# Substitutions in a nanobody directed at a Eubacteriales GST N-terminal domain-containing protein

The binder covers a largely helical surface near the N-terminus of a GST N-terminal domain-containing protein from Eubacteriales, where charged and polar residues border a hydrophobic patch.

Target: MISKKYMMDCVYNQLAIDYNCSPVDFLKDGFIFTEAKKNEGRRPFPWVTPRLEMVTMGNGVVVNASCDILPYVRKQLEGKTRYEALIIFPI

Starting nanobody: EVQLVESGGGLVQAGGSLRLFCAASGFTYEASFSAWLRQAPGKRREWVALIFGTGSTQYADSVKDRFTISRDNAKNTVSLQMNSLKPEDTAIYFCARREFNGRSLWGQGTQVTVSS

Here is the predicted structure of the unmutated complex.
Amino acid sequence: MISKKYMMDCVYNQLAIDYNCSPVDFLKDGFIFTEAKKNEGRRPFPWVTPRLEMVTMGNGVVVNASCDILPYVRKQLEGKTRYEALIIFPI
Amino acid sequence: EVQLVESGGGLVQAGGSLRLFCAASGFTYEASFSAWLRQAPGKRREWVALIFGTGSTQYADSVKDRFTISRDNAKNTVSLQMNSLKPEDTAIYFCARREFNGRSLWGQGTQVTVSS
Repeated sequence: MISKKYMMDCVYNQLAIDYNCSPVDFLKDGFIFTEAKKNEGRRPFPWVTPRLEMVTMGNGVVVNASCDILPYVRKQLEGKTRYEALIIFPI
Repeated sequence: EVQLVESGGGLVQAGGSLRLFCAASGFTYEASFSAWLRQAPGKRREWVALIFGTGSTQYADSVKDRFTISRDNAKNTVSLQMNSLKPEDTAIYFCARREFNGRSLWGQGTQVTVSS
């Protein structure tokens, strides 16, 4: 039987790999910007650049972007809400 | 409102040791993970150590083999043993907790100062 502790350990570790972040980034409010990287152990989905993904576990939003667009994305989201972010970046 | 409270900070000479403690001010649910973070002057808050509900631990490279995170379930506390302290370890240290119900708790921080 897989415990809820083990499942959540796996969830946080997989998110950390996929979005190049730390589990603690999901405790923070606002936008947490991370550079997209092909970390070993990431889920096997196509790697396309420029890359922009946003993920949340209820608090803030991890914004994972490739290095070519990351400075631009960071500047565009400065002072914005997550709703405004979806208007700016409707992906 | 339940908060985390850090203790054990202070001034220590390089090469010395400190043990930080983290406790909740009230009722807590089961933790998914607990963590220690730190913020040095002029730097962003950085992750230091993490302990999952499974007991599995992770450490930032800068503190690996010098710091140990541990949990005392009987006292409902989390601690950080810091050995071989360096001046670059000087920072405000924060504990944080993520509970399975999605609640997140933070402490206000405790100052650790390592003199050369």

Numbering is sequential along each chain, rather than by an antibody scheme. One target helix presents K4, K5, Y6, M8, D9, Y12 and N13, another presents P23, V24 and L27, and a nearby loop supplies N59. All structures and effects on binding are computed from predicted interfaces, and none is measured. Each variant is built on, and compared with, the best design so far, called the reference.

## 1. L50→I/T54→H/S56→P

Binding is evaluated for L50→I/T54→H/S56→P, which is predicted to hurt it severely. No reliable pose emerges. In the reference, these CDR2 residues lie against target P23 and the first helix, with T54 hydrogen-bonding to target D9. Histidine may be too large there, and proline may distort the loop.

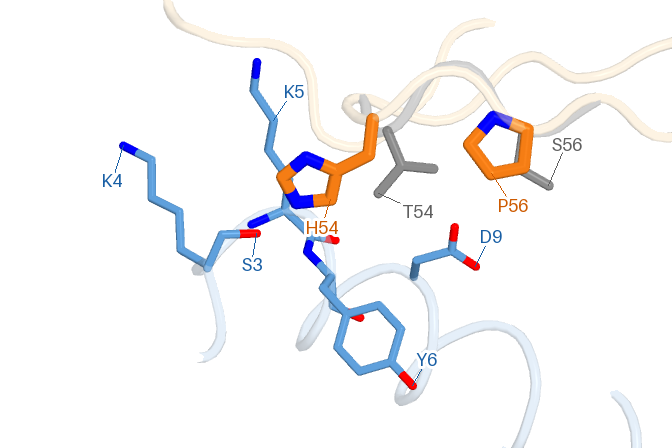
T54→H/S56→P overlaid on the reference pose near target K5, Y6 and D9, with old side chains gray, new ones orange and target residues blue. These views use one predicted model apiece and draw its polar contacts as dashes; some don't hold up in repeat predictions, and the text doesn't count them.

## 2. R97→K/R98→K/F100→Y

Once R97→K/R98→K/F100→Y is in CDR3, predicted affinity is higher. K98 gives up arginine's hydrogen bond to target Y12, keeps those to N59 and the M57 backbone, and adds one to the F26 backbone. Y100 packs against target K4 and M8 but leaves K5, while K97 remains peripheral. Binder A96 and S104 now pack against target L27, suggesting that the loop seats more closely, though no single substitution can be credited. This variant becomes the reference.

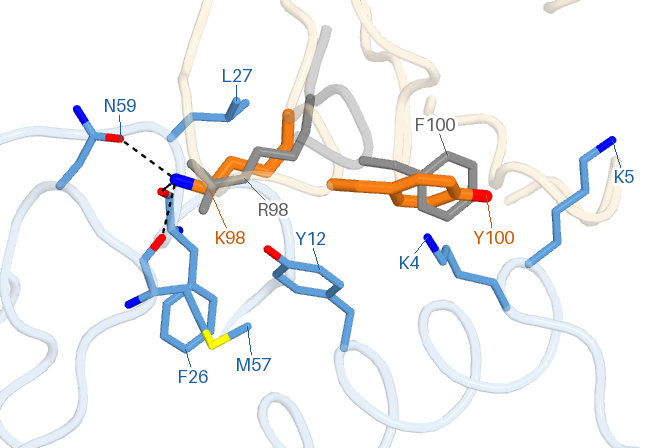
R98→K/F100→Y with target K4, Y12, F26, L27, M57 and N59.

## 3. G53→D/K97→T/R103→Y

According to the prediction, the G53→D/K97→T/R103→Y variant binds far worse than the reference. It has no dependable pose. The original residues only graze target K5, L27 and N59, respectively, so lost contacts explain little. Glycine may permit a CDR2 turn that aspartate disfavors.

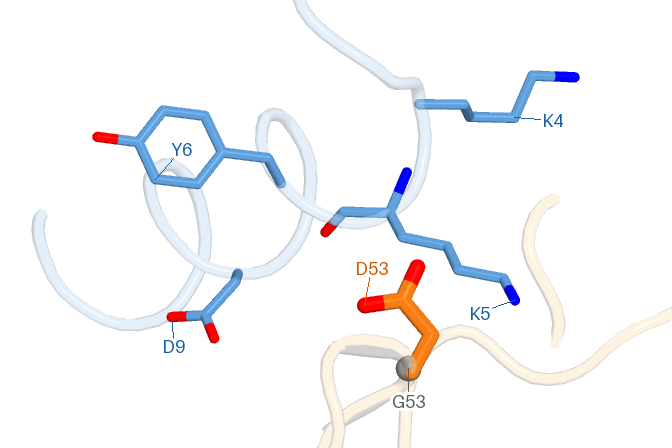
G53→D overlaid on the reference pose near target K4, K5, Y6 and D9.

## 4. G53→W/Q58→N/R103→S

With G53→W/Q58→N/R103→S, the modelled binder may well bind much less avidly. W53 gains packing against target K5, but the shorter amide of N58 loses the hydrogen bond that glutamine makes to target N13. Position 103 stays marginal. The added aromatic surface apparently cannot offset the lost bond or a disturbed turn.

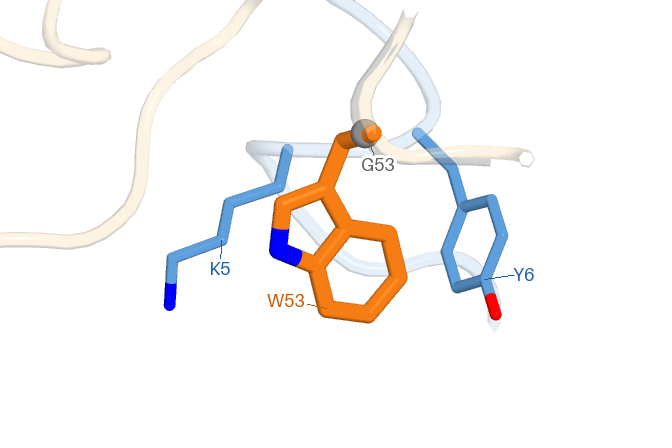
G53→W beside target K5 and Y6.

## 5. F52→Y/K98→W/S104→N

The binder is changed by F52→Y/K98→W/S104→N, and a large impairment of binding is predicted. The complex cannot be placed with confidence. In the reference, F52 rests on target D9 and N13, and both K98 and S104 hydrogen-bond to target N59. A rigid indole is probably a poor replacement for lysine's flexible chain and amine.

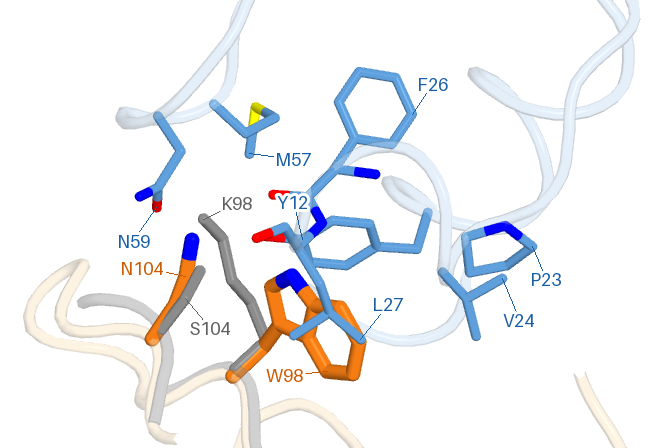
K98→W/S104→N overlaid on the reference pose near target Y12, F26, L27, M57 and N59.

## 6. S32→P/K98→I/Y100→F

On a first computational pass, S32→P/K98→I/Y100→F seems to hurt binding badly. The pose is uncertain. Isoleucine cannot make lysine's side-chain hydrogen bonds, and proline may reshape CDR1 where S32 meets target Y12. F100 merely restores the starting residue and is a less likely cause.

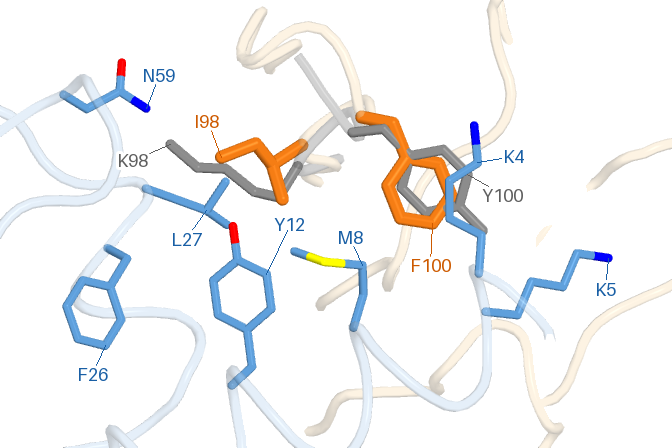
K98→I/Y100→F with target K4, M8, Y12, F26, L27 and N59.

## 7. L50→V/K98→Q/Y100→W

Evaluation of L50→V/K98→Q/Y100→W predicts weaker binding. The shorter V50 loses target P23 and only brushes V24. Q98 hydrogen-bonds to target Y12 and N59 but lacks lysine's bonds to the F26 and M57 backbone, and framework W106 loses its bond to the target L27 backbone. W100 retains tyrosine's packing partners, so the cost plausibly arises at the other positions.

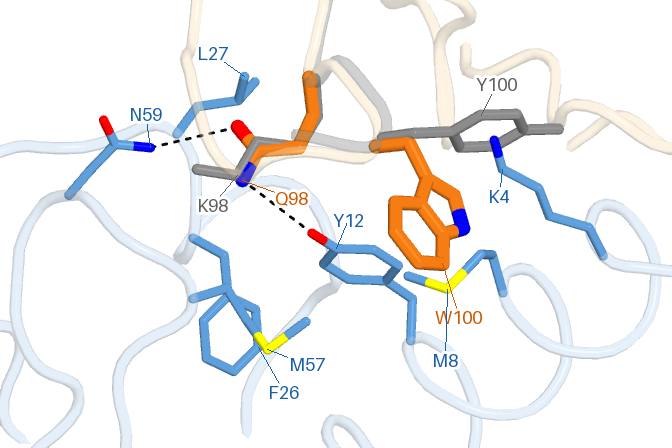
K98→Q/Y100→W with target K4, M8, Y12, L27, M57 and N59.

## 8. F33→M/T54→S/K97→R

With F33→M/T54→S/K97→R in the sequence, computed affinity is about the same. M33 covers target Y12, P23, V24 and L27 just as phenylalanine does, suggesting that this patch does not require a ring. S54 keeps the hydrogen bond to target D9 but loses threonine's packing, while binder S32 gains a bond to target Y12. Position 97 remains peripheral, and the reference is retained.

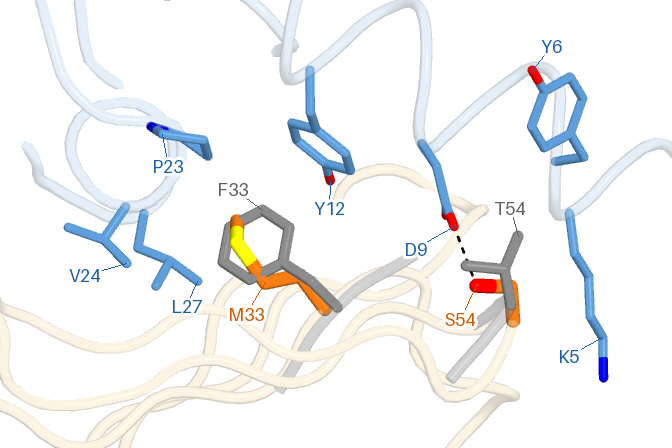
F33→M/T54→S with target D9, Y12, P23, V24 and L27.

## 9. G53→Y/T54→W/Y100→W

The G53→Y/T54→W/Y100→W variant is predicted to bind the target far worse than the reference. No convincing pose is found. Two large rings replace small residues beside target K5, Y6 and D9, removing the hydroxyl that bonds to D9. Since W100 is accommodated in variant 7, crowding in CDR2 is the likelier explanation.

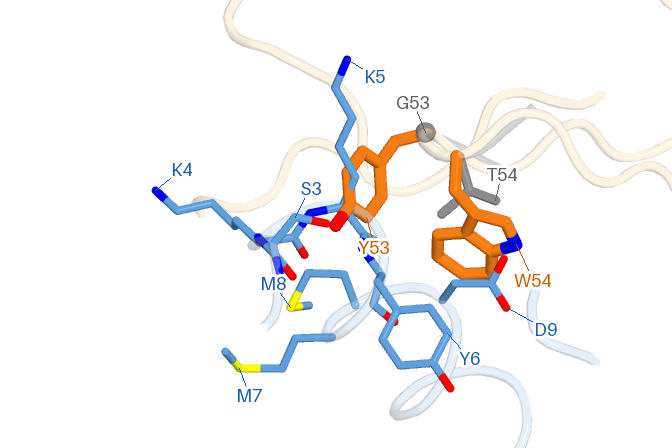
G53→Y/T54→W overlaid on the reference pose near target K5, Y6 and D9.

## 10. F33→M/Q58→L/K98→Y

Carrying F33→M/Q58→L/K98→Y, the binder is expected to hold the target much less avidly. Its placement is unresolved. Leucine cannot reproduce the bond from Q58 to target N13, and tyrosine brings a rigid ring to the site beside target L27. M33 is tolerated in variant 8, which points toward these other substitutions.

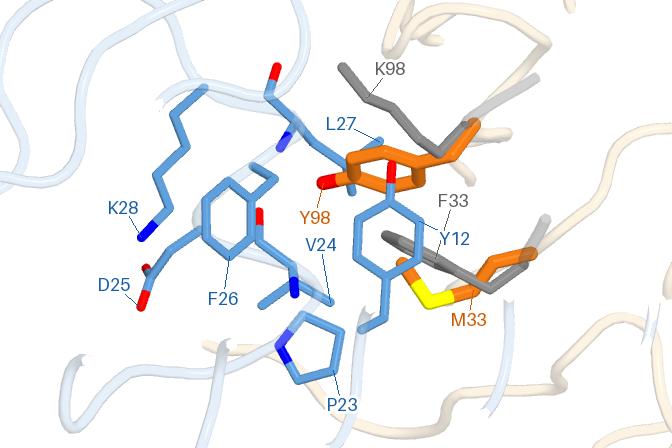
F33→M/K98→Y overlaid on the reference pose near target Y12, P23, V24 and L27.

## 11. L50→R/S56→T/R103→K

The substitutions L50→R/S56→T/R103→K lead to a severe predicted impairment. The model settles on no trustworthy pose. The changes at 56 and 103 are conservative and affect residues that scarcely reach the target. Arginine at 50, however, replaces leucine's nonpolar contact with target P23 and may bury an unpaired charge.

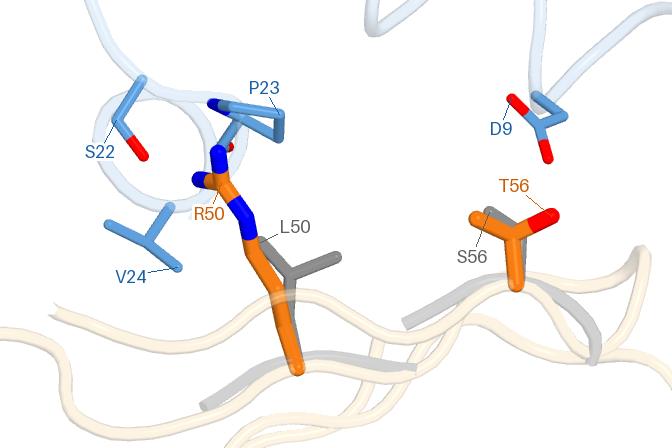
L50→R/S56→T overlaid on the reference pose near target D9, S22, P23 and V24.

## 12. E30→W/F33→I/K98→W

At first computational reading, E30→W/F33→I/K98→W seems highly damaging to binding. No pose is well supported. The variant removes the acid that forms a salt bridge with target K5, places a shorter, branched residue over the hydrophobic patch, and again exchanges K98 for an indole. Any of these could contribute.

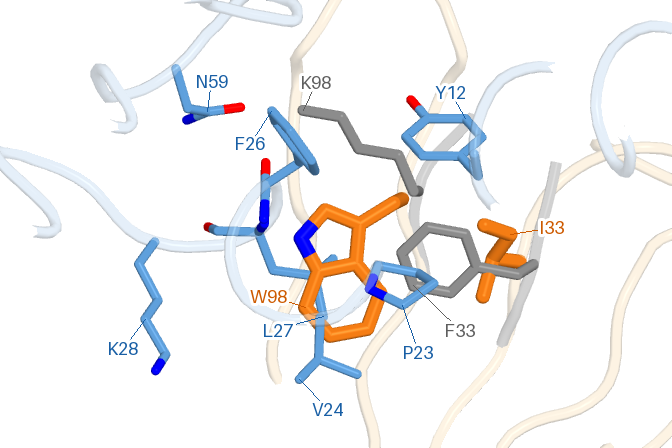
F33→I/K98→W overlaid on the reference pose near target Y12, P23, V24, L27 and N59.

## 13. F33→T/L50→I/G53→N

Binding is assessed for F33→T/L50→I/G53→N, which greatly weakens it in the prediction. A credible pose is lacking. Threonine is probably too short and polar to span target Y12, P23, V24 and L27. Isoleucine also alters the shape presented to target P23, and asparagine displaces the CDR2 glycine.

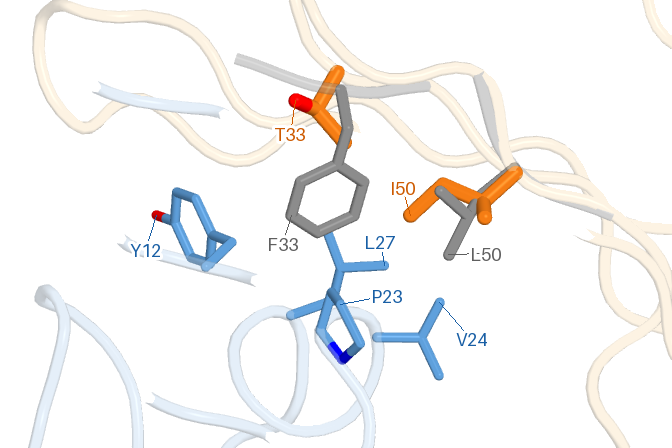
F33→T/L50→I overlaid on the reference pose near target Y12, P23, V24 and L27.

## 14. Y29→S/F33→M/K98→G

Once Y29→S/F33→M/K98→G is introduced, affinity is predicted to be higher. Position 29 makes no stable target contact before or after, and M33 preserves the hydrophobic packing. G98 surrenders all of lysine's hydrogen bonds and only grazes target L27. Meanwhile, binder E30 regains a salt bridge with target K4, S32 hydrogen-bonds to target Y12, and A35 packs against target V24. Removing the side chain at 98 may let CDR1 settle closer, although its effect is not isolated. This variant becomes the reference.

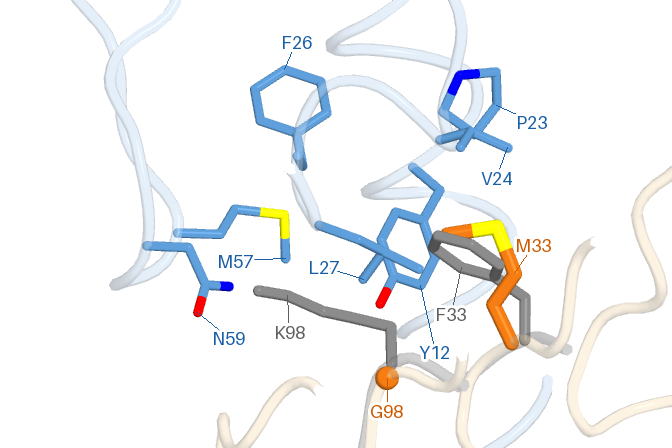
F33→M/K98→G with target Y12, P23, V24, L27, M57 and N59.

## 15. M33→F/S56→T/G98→L

According to the model, M33→F/S56→T/G98→L binds far worse than the reference. F33 keeps methionine's partners, and T56 hardly reaches target D9. L98 adds packing against target Y12, F26 and L27, yet the contacts just gained by binder E30, S32 and A35 disappear. Filling this space may therefore shift CDR1 out of a more favorable position.

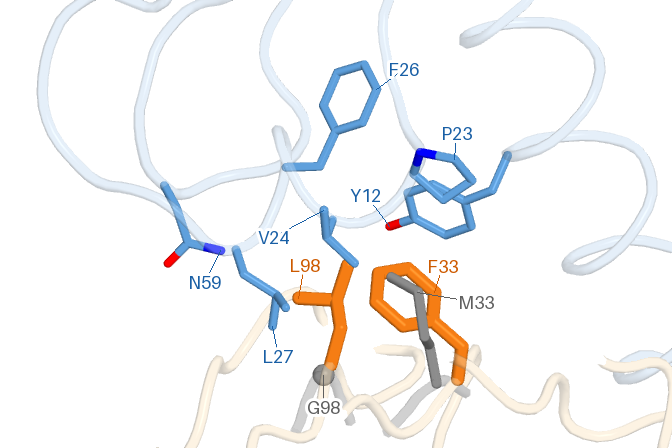
M33→F/G98→L with target Y12, P23, V24, F26 and L27.

## 16. F52→L/G53→N/S56→N

With F52→L/G53→N/S56→N, the binder may well bind far less avidly, as modelled. No firm pose is obtained. Leucine offers less surface than the F52 ring, which spans target D9, Y12, N13 and P23. Position 56 is marginal in the reference, but replacing G53 may again disturb the turn.

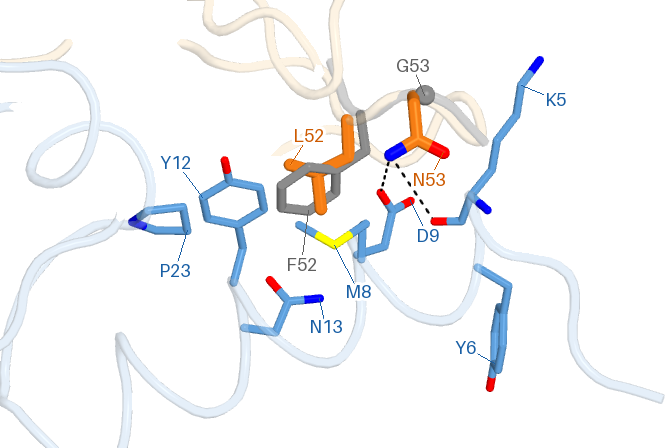
F52→L/G53→N near target K5, D9, Y12, N13 and P23.

## What the predictions favor

The best design is variant 14, which differs from the start by Y29→S/F33→M/R97→K/R98→G/F100→Y. Its predicted binding is far better than that of the starting nanobody, although confidence in the interface is moderate.

Final nanobody: EVQLVESGGGLVQAGGSLRLFCAASGFTSEASMSAWLRQAPGKRREWVALIFGTGSTQYADSVKDRFTISRDNAKNTVSLQMNSLKPEDTAIYFCAKGEYNGRSLWGQGTQVTVSS

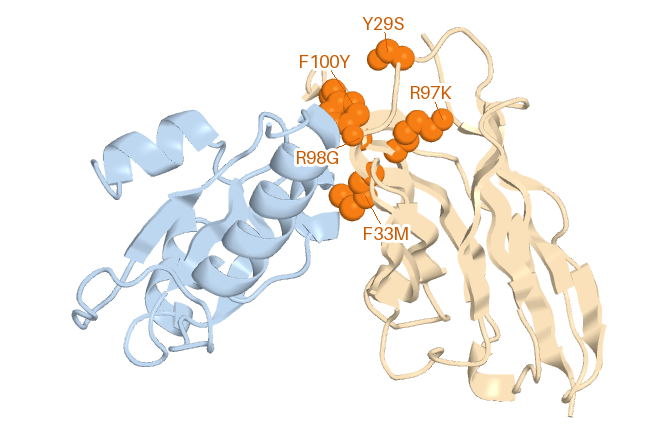
The final complex, with the target pale blue, the binder pale orange and side chains that differ from the start as orange spheres.

The predictions favor nonpolar cover over target Y12, P23, V24 and L27, supplied by methionine or phenylalanine at binder position 33, leucine at 50 and phenylalanine at 52. Binder A35 and framework L37, W47 and W106 extend this cover, and an aromatic residue at 100 rests against target K4 and M8.

Around that core, the favored polar contacts pair an acid at 30 with target K4 and K5, a small hydroxyl residue at 54 with D9, and glutamine at 58 with N13. Binder S32 and S104 bond to target Y12 and N59, respectively.

Position 98 fares best as glycine, with flexible, basic lysine also accommodated, whereas every variant placing a bulky hydrophobic residue there does poorly. The predictions also disfavor replacing G53, enlarging 54, and putting β-branched residues at 33 or 50 or a charge at 50. Because substitutions are always made in groups, these preferences remain inferences.